The target is a bacterial NERD domain-containing protein, or possibly one domain of it, and the binder is a helical miniprotein of 71 residues.

Target sequence: MDYFEGVVATLLEFEGYWVNRSFKVELTIEDKRSIGLPCMPRVELDLLAYCAAKNEIIVFEVKSYLDSPGVKLKDISEKHDVPKGRYKLFTSERYREVVFGRLRQELMLRGMANSKTIFTLGLAAGKVYQGKSKDVEMVMRNSGWRYISPEEIKLCVMAFADEGYENDPTVIAAKILTRDTQKQ

Starting binder: MSEFEELSEEELEEAIKELEELVKSAESVDDEDLKEIVKIALNFVKESAEFAGSGRRVIRYLKRQIRKKQQ

Modelled complex:
Amino acid sequence: MDYFEGVVATLLEFEGYWVNRSFKVELTIEDKRSIGLPCMPRVELDLLAYCAAKNEIIVFEVKSYLDSPGVKLKDISEKHDVPKGRYKLFTSERYREVVFGRLRQELMLRGMANSKTIFTLGLAAGKVYQGKSKDVEMVMRNSGWRYISPEEIKLCVMAFADEGYENDPTVIAAKILTRDTQKQ
Amino acid sequence: MSEFEELSEEELEEAIKELEELVKSAESVDDEDLKEIVKIALNFVKESAEFAGSGRRVIRYLKRQIRKKQQ
């Protein structure tokens, strides 16, 4: 069970987003060949965050605080014409265009998007390598993409731990994760 | 009441019914984009029924938009 994705999903829901987890996108054979990955498996998207007010879907990549050494600035900020690495949606415009195109088609078949729906990117980072979260924030902001920093996640977990209602599994997980930091 | 309260199966069914009623109410509104957004929201909830969330905020937003356009 991925409790970290649950924390990020709850944060987004608190901000008024409707969140789907672990959405899978099947690319055509032609699409896979066009991006140089003919044998790739189905694309798994960590979170889809829907905002009705903007008719916008943010595709979120979620990187846990357990994923040592954390998000590396170089890996998220480099650019690749031929898709490679862990952050292909952020680093390869070709890959992003193909994936977003298929995602739109699949969501429109389900009535969950239309031709005006805006697709964009988000990154939720539990840990950033060498403390460069502000540099990552700048890269994401300059690209027009949503960024949820380790500091934002920590503040949100602390707020979840202060909730008095304990039936929410995410609130229970937040209380467990912050138990030692609240002892005095 | 916690703001992080998840939708139960009964509350999810009620939210779907409320969204279906909003789709009907939106038929009287002269705003085709709003009509489509309400339908998208309904289908998103139906397709995400197994993922609990605070969908009440989306419903409240849509109710406000429809009421503004009906006045």

The site on the target spans strands bearing W18, N20 and Y50, a helix bearing E13 and F14, and loops around M112 and D168. Nothing here is measured: every structure and outcome comes from a prediction model. Each candidate mutates the parent, the best binder so far.

Q: Binder I37 rests on target A52 and N55, and binder F44 on target N20, Y50, I57 and M112. Before I order I to V at position 37 with F to M at position 44, is binding predicted to suffer?

A: No, the pair is essentially neutral, and the parent stays. Valine keeps both partners, while methionine keeps Y50 and M112. The binder shifts, bringing its F51 against target V19 and N20, which may compensate.

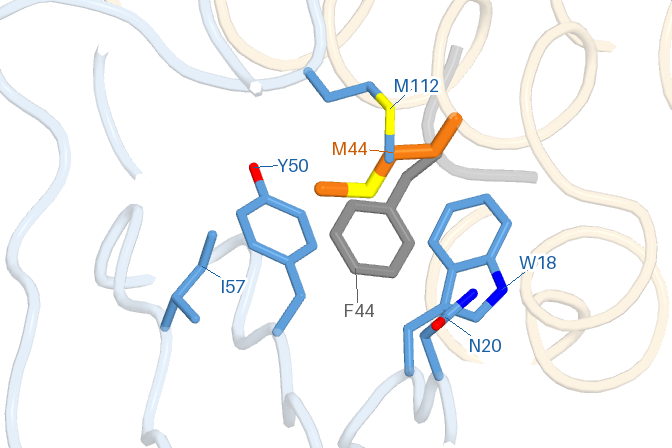
F to M at position 44, old side chain gray and new orange, with target W18, Y50 and M112 in blue. Dashes in these pictures mark polar contacts in a single prediction; only those that persist from model to model count as bonds in the text.

Q: Binder E47 lies against target M112, and binder L62 grazes target A52. With E to V at position 47 and L to K at position 62, would you expect a stronger or weaker binder?

A: Weaker, by prediction. No reliable binding arrangement emerges, so contacts cannot tell us which mutation is responsible.

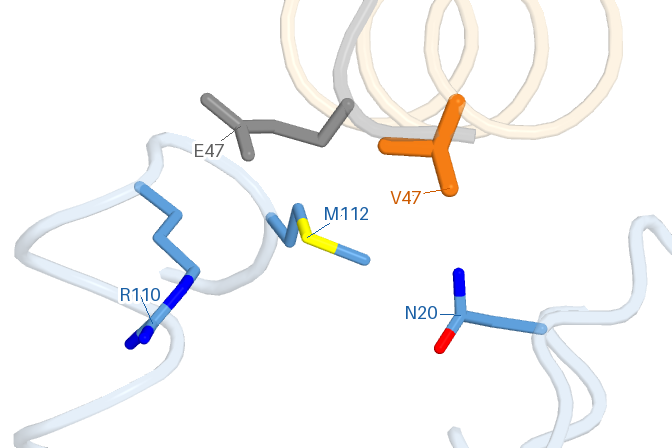
E to V at position 47, with target N20, R110 and M112.

Q: Evaluate the effect on predicted affinity of E to D at position 6, which has no lasting target contact, and F to I at position 44, whose ring meets target N20, Y50, I57 and M112.

A: There is no discernible effect, so the parent stays. The binder shifts, and isoleucine, like methionine, retains Y50 and M112. Hydrophobic bulk may matter more here than an aromatic ring.

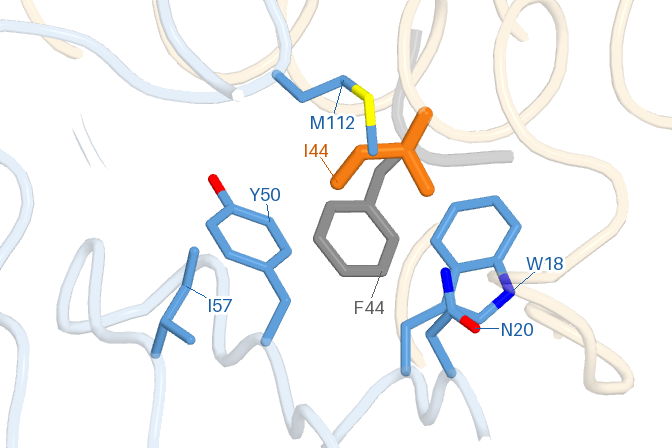
F to I at position 44, with target N20, Y50, I57 and M112.

Q: Binder A41 and G53 only brush target Y50 and E13, respectively, while binder V58 sits on target W18. Does a candidate with A to P at position 41, G to H at position 53 and V to P at position 58 lose affinity?

A: No, it gains greatly in predicted affinity and becomes the parent. Binder P41 meets target W18 and Y50, and binder P58 covers target G16 and W18. The histidine touches target T10 and Y165 and hydrogen-bonds to D168 and, through backbone, E13. Both fuller burial of the tryptophan and the new polar contacts could contribute.

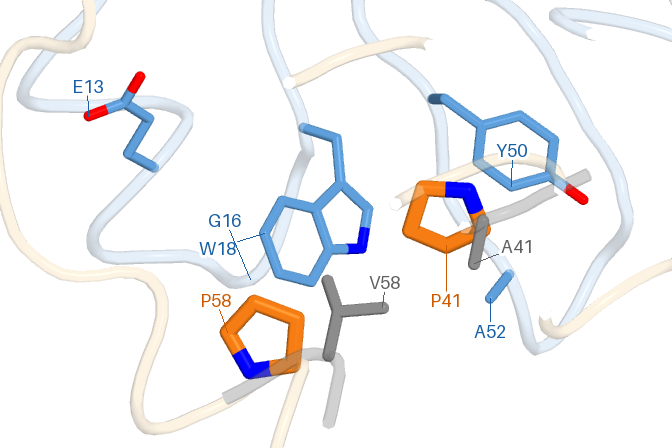
V to P at position 58 and A to P at position 41, with target G16, W18 and Y50.

Q: Binder I37 contacts target A52 and N55, and binder I40 target Y50, M112 and A113. Before I order I to K at position 37 with I to M at position 40, does the pair hurt binding?

A: Yes, predicted binding suffers badly, and the binder cannot be placed with confidence. A charge in a packed position is a plausible cause, but the methionine may share the blame.

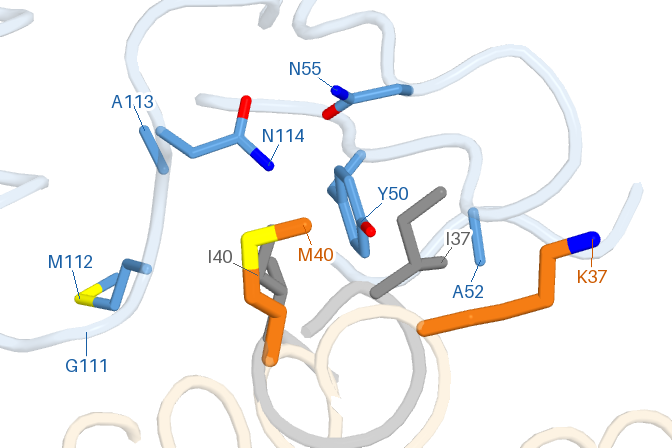
I to K at position 37 and I to M at position 40, with target Y50, A52, N55 and M112.

Q: Binder P41 touches target W18 and Y50, and binder E50 forms a salt bridge with target R21. Would P to A at position 41 with E to R at position 50 give a stronger or weaker binder?

A: Far stronger in the model, and this becomes the parent. From its loop, the arginine forms salt bridges with target E13 and D168 and a hydrogen bond with T10. That acidic patch probably outweighs the like charge of nearby R21. The restored alanine still touches target W18, so proline appears dispensable there.

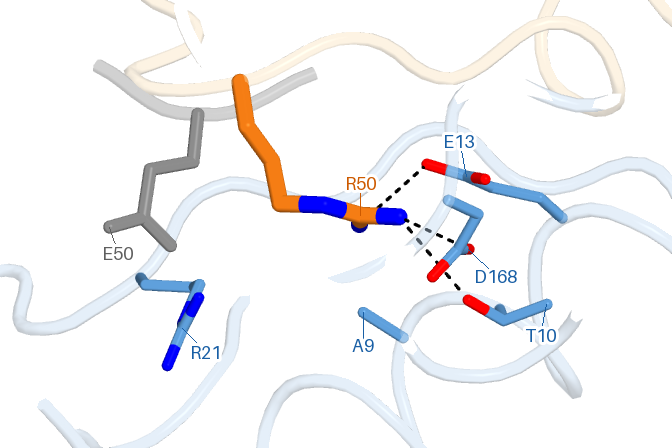
E to R at position 50, with target T10, E13, R21 and D168.

Q: In the third helix, binder S54 hydrogen-bonds to target E13 and touches F14, while binder Y61 rests on target A53. Evaluate the effect of S to I at position 54 with Y to W at position 61.

A: Predicted affinity increases, and both mutations carry forward. Isoleucine lies against target E13 and F14, and tryptophan spans target A52 and A53. Added nonpolar contact may more than repay the lost hydrogen bond, though neither mutation is tested alone.

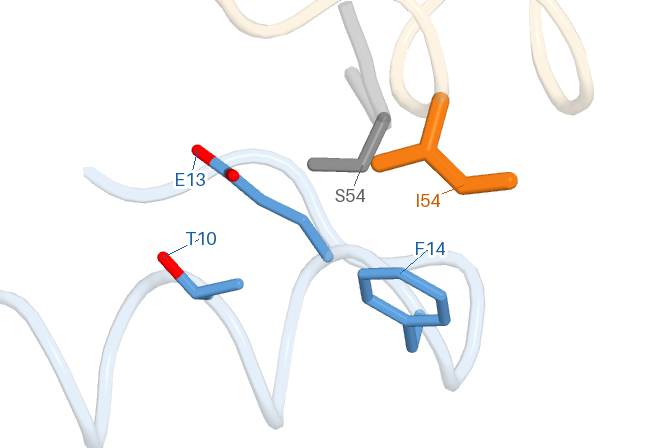
S to I at position 54, with target T10, E13 and F14.

Q: Binder L7 touches target N167, and binder G55 makes a backbone hydrogen bond with target W18. Does a candidate with L to K at position 7 and G to N at position 55 lose affinity?

A: Yes, computed affinity falls. Lysine finds no lasting partner. Asparagine keeps the W18 bond and adds one to the backbone of target E13, but binder R50 loses target T10 and D168, and binder F44 loses its backbone bond to target N20. A side chain at position 55 may disturb how the binder sits.

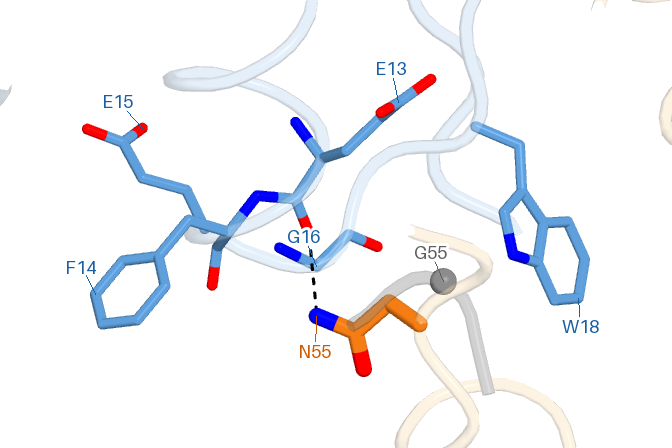
G to N at position 55, with target E13, G16 and W18.

Q: Binder G55 bonds to target W18, and binder R57 only skims target F14. Before I order G to N at position 55 with R to K at position 57, does the pair hurt binding?

A: Yes, predicted binding suffers greatly. Asparagine again reaches target E13, the same bonds from binder F44 and R50 disappear, and lysine holds no steady contact. The contacts do not explain why this loss is larger.

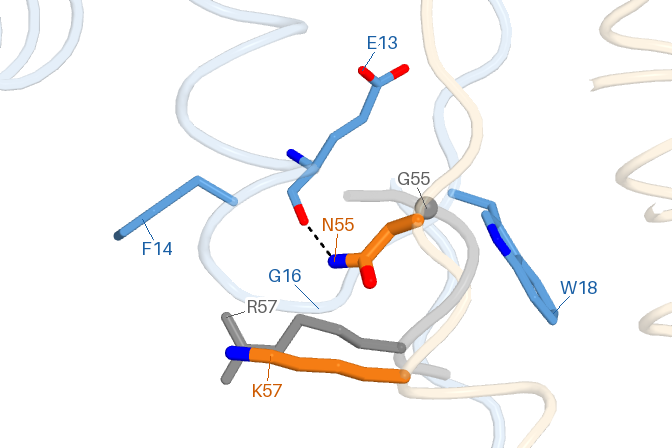
G to N at position 55 and R to K at position 57, with target E13, F14 and W18.

Q: Binder I37 meets target A52 and N55, and binder P58 covers target G16 and W18. With I to L at position 37 and P to G at position 58, would you call the binder stronger or weaker?

A: Much weaker, as modelled. Leucine keeps only target N55, glycine scarcely reaches G16 and W18, and binder R50 loses target D168. Glycine probably costs both packing surface and backbone rigidity, though leucine may contribute.

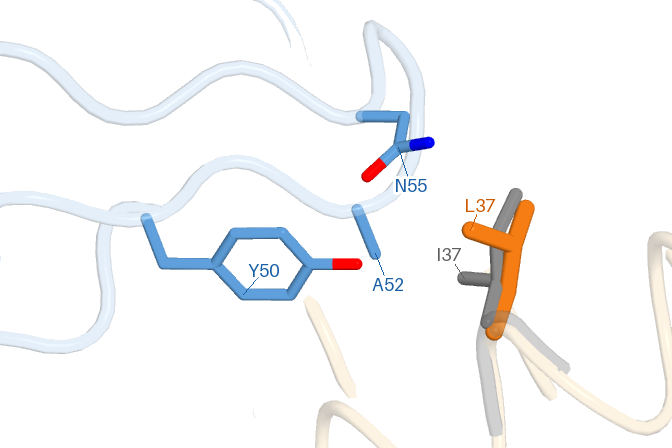
I to L at position 37, with target Y50, A52 and N55.

Q: Evaluate the effect of I to L at position 37, which touches target A52 and N55, together with G to N at position 55, which bonds to target W18.

A: Predicted affinity decreases. Leucine again misses target A52. Asparagine reaches target E13 and G16, while binder I54 comes away from target E13 and F14, which suggests local crowding.

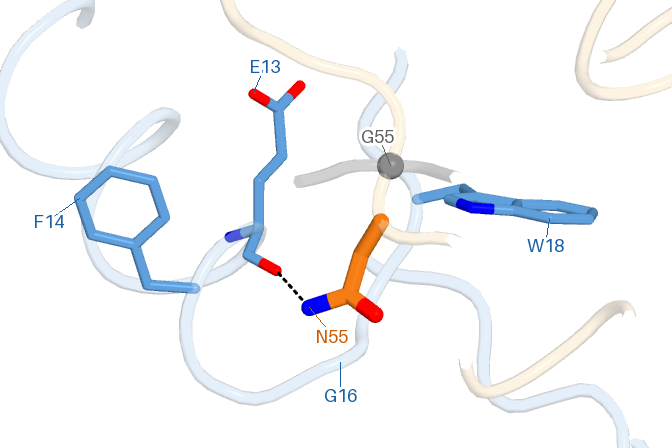
G to N at position 55, with target E13, F14, G16 and W18.

Q: Binder G55 and P58 both engage target W18, while binder R67 has no regular partner. Does a candidate with G to N at position 55, P to G at position 58 and R to E at position 67 lose affinity?

A: Yes, a great deal in the prediction. Asparagine bonds to the backbone of target G16 and Y17 instead of W18, glycine hardly reaches W18, and glutamate stays unengaged. The binder shifts and its F4 and L7 lose contact, so the disturbance seems to extend to the first helix.

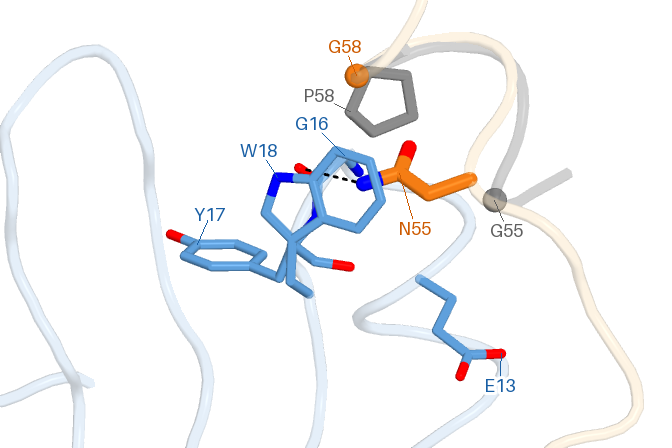
G to N at position 55 and P to G at position 58, with target G16, Y17 and W18.

Q: Binder F4 leans on target I172, and binder L7 on target N167. Before I order F to S at position 4 with L to K at position 7, does the pair hurt binding?

A: Yes, modelled binding suffers. Neither polar replacement holds on to the target, and binder R50 loses its salt bridge to target D168. The first helix apparently supplies useful hydrophobic contact.

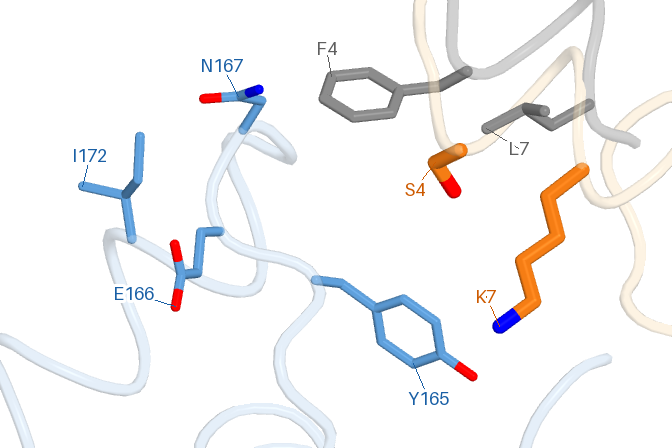
F to S at position 4 and L to K at position 7, with target N167 and I172.

Q: Binder V38 makes no lasting target contact, while binder G55 and P58 sit at target W18. Would V to A at position 38, G to N at position 55 and P to G at position 58 give a stronger or weaker binder?

A: Weaker, by prediction. Alanine finds no partner, asparagine bonds to the backbone of target G16 and Y17, and glycine only brushes W18. The binder again shifts and loses its first-helix contacts, which points toward the recurring pair of mutations.

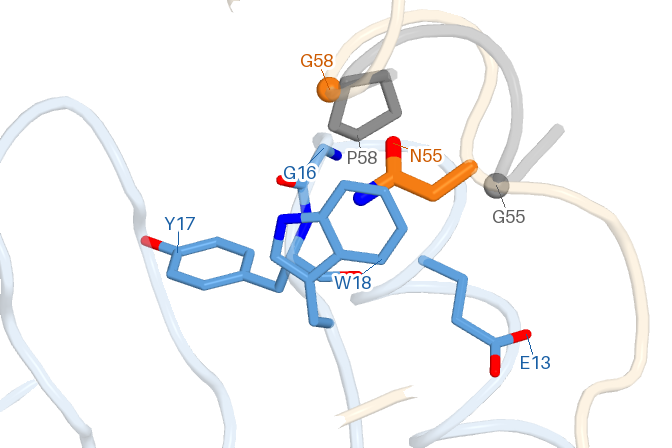
G to N at position 55 and P to G at position 58, with target E13, G16, Y17 and W18.

Q: Evaluate the effect of A to S at position 15, which has no stable target contact, with G to N at position 55, whose backbone bonds to target W18.

A: Computed affinity decreases. Serine remains unengaged and asparagine reaches target E13, while binder F44 loses its bond to target N20 and binder R50 its bridge to target D168. Asparagine is the likelier cause.

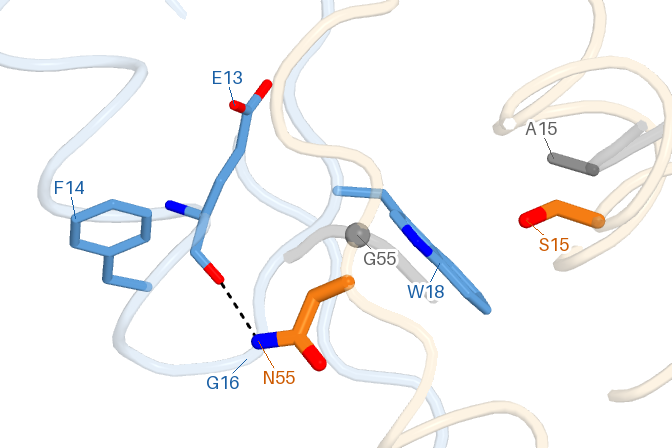
G to N at position 55 and A to S at position 15, with target E13, G16 and W18.

Q: Binder N43 hydrogen-bonds to the backbone of target G111, and binder G55 to target W18. Does a candidate with N to A at position 43 and G to N at position 55 lose affinity?

A: Yes, predicted affinity is lost. Alanine touches target G111 and M112 but gives up the hydrogen bond. The new asparagine meets target E13, with the familiar losses at binder F44 and R50, so either mutation could be costly.

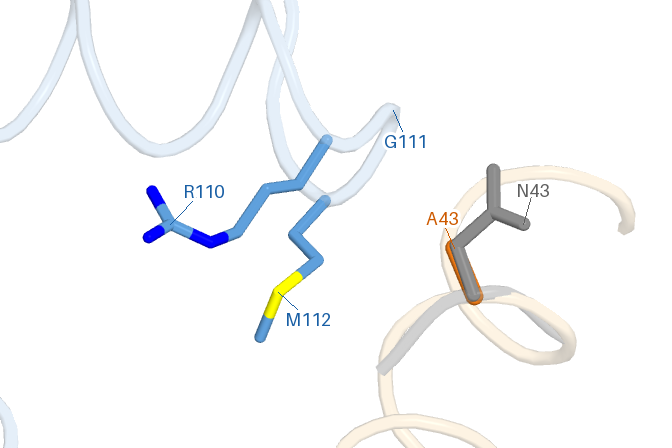
N to A at position 43, with target R110, G111 and M112.

The best design overall is the seventh candidate, which differs from the start by R50, H53, I54, P58 and W61. It is predicted to bind far better than the starting binder, with a confidently modelled interface.

Final binder: MSEFEELSEEELEEAIKELEELVKSAESVDDEDLKEIVKIALNFVKESARFAHIGRRPIRWLKRQIRKKQQ

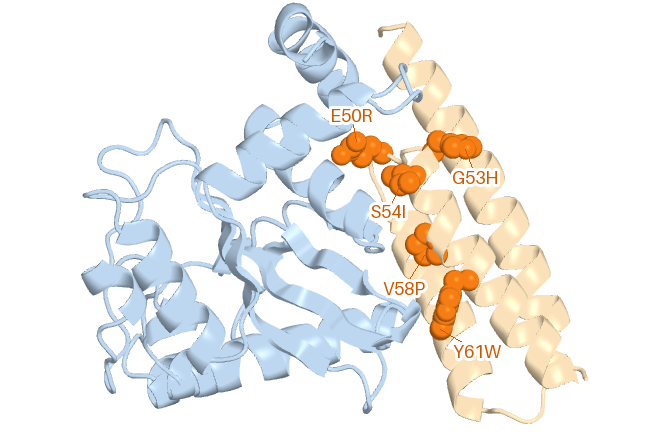
The final complex, target pale blue and binder pale orange, with side chains that differ from the start as orange spheres.

What does this target want? The predictions favor nonpolar cover over target W18, Y50 and M112, supplied by binder I40, A41, F44, V45, P58 and I59, with methionine or isoleucine tolerated at position 44 in the starting design. Around that core, they favor binder I37 and W61 near target A52, binder I54 against target F14, and hydrophobic residues at binder positions 4 and 7. The favored polar contacts are arginine at position 50 facing target E13 and D168, with binder H53 beside target Y165.

The predictions also favor keeping glycine at binder position 55: every candidate with asparagine there fares worse despite its added hydrogen bonding, although that mutation never appears alone. With the same caution about combined mutations, they argue against glycine at position 58, lysine or leucine at 37, and polar replacements at 4, 7 and 62.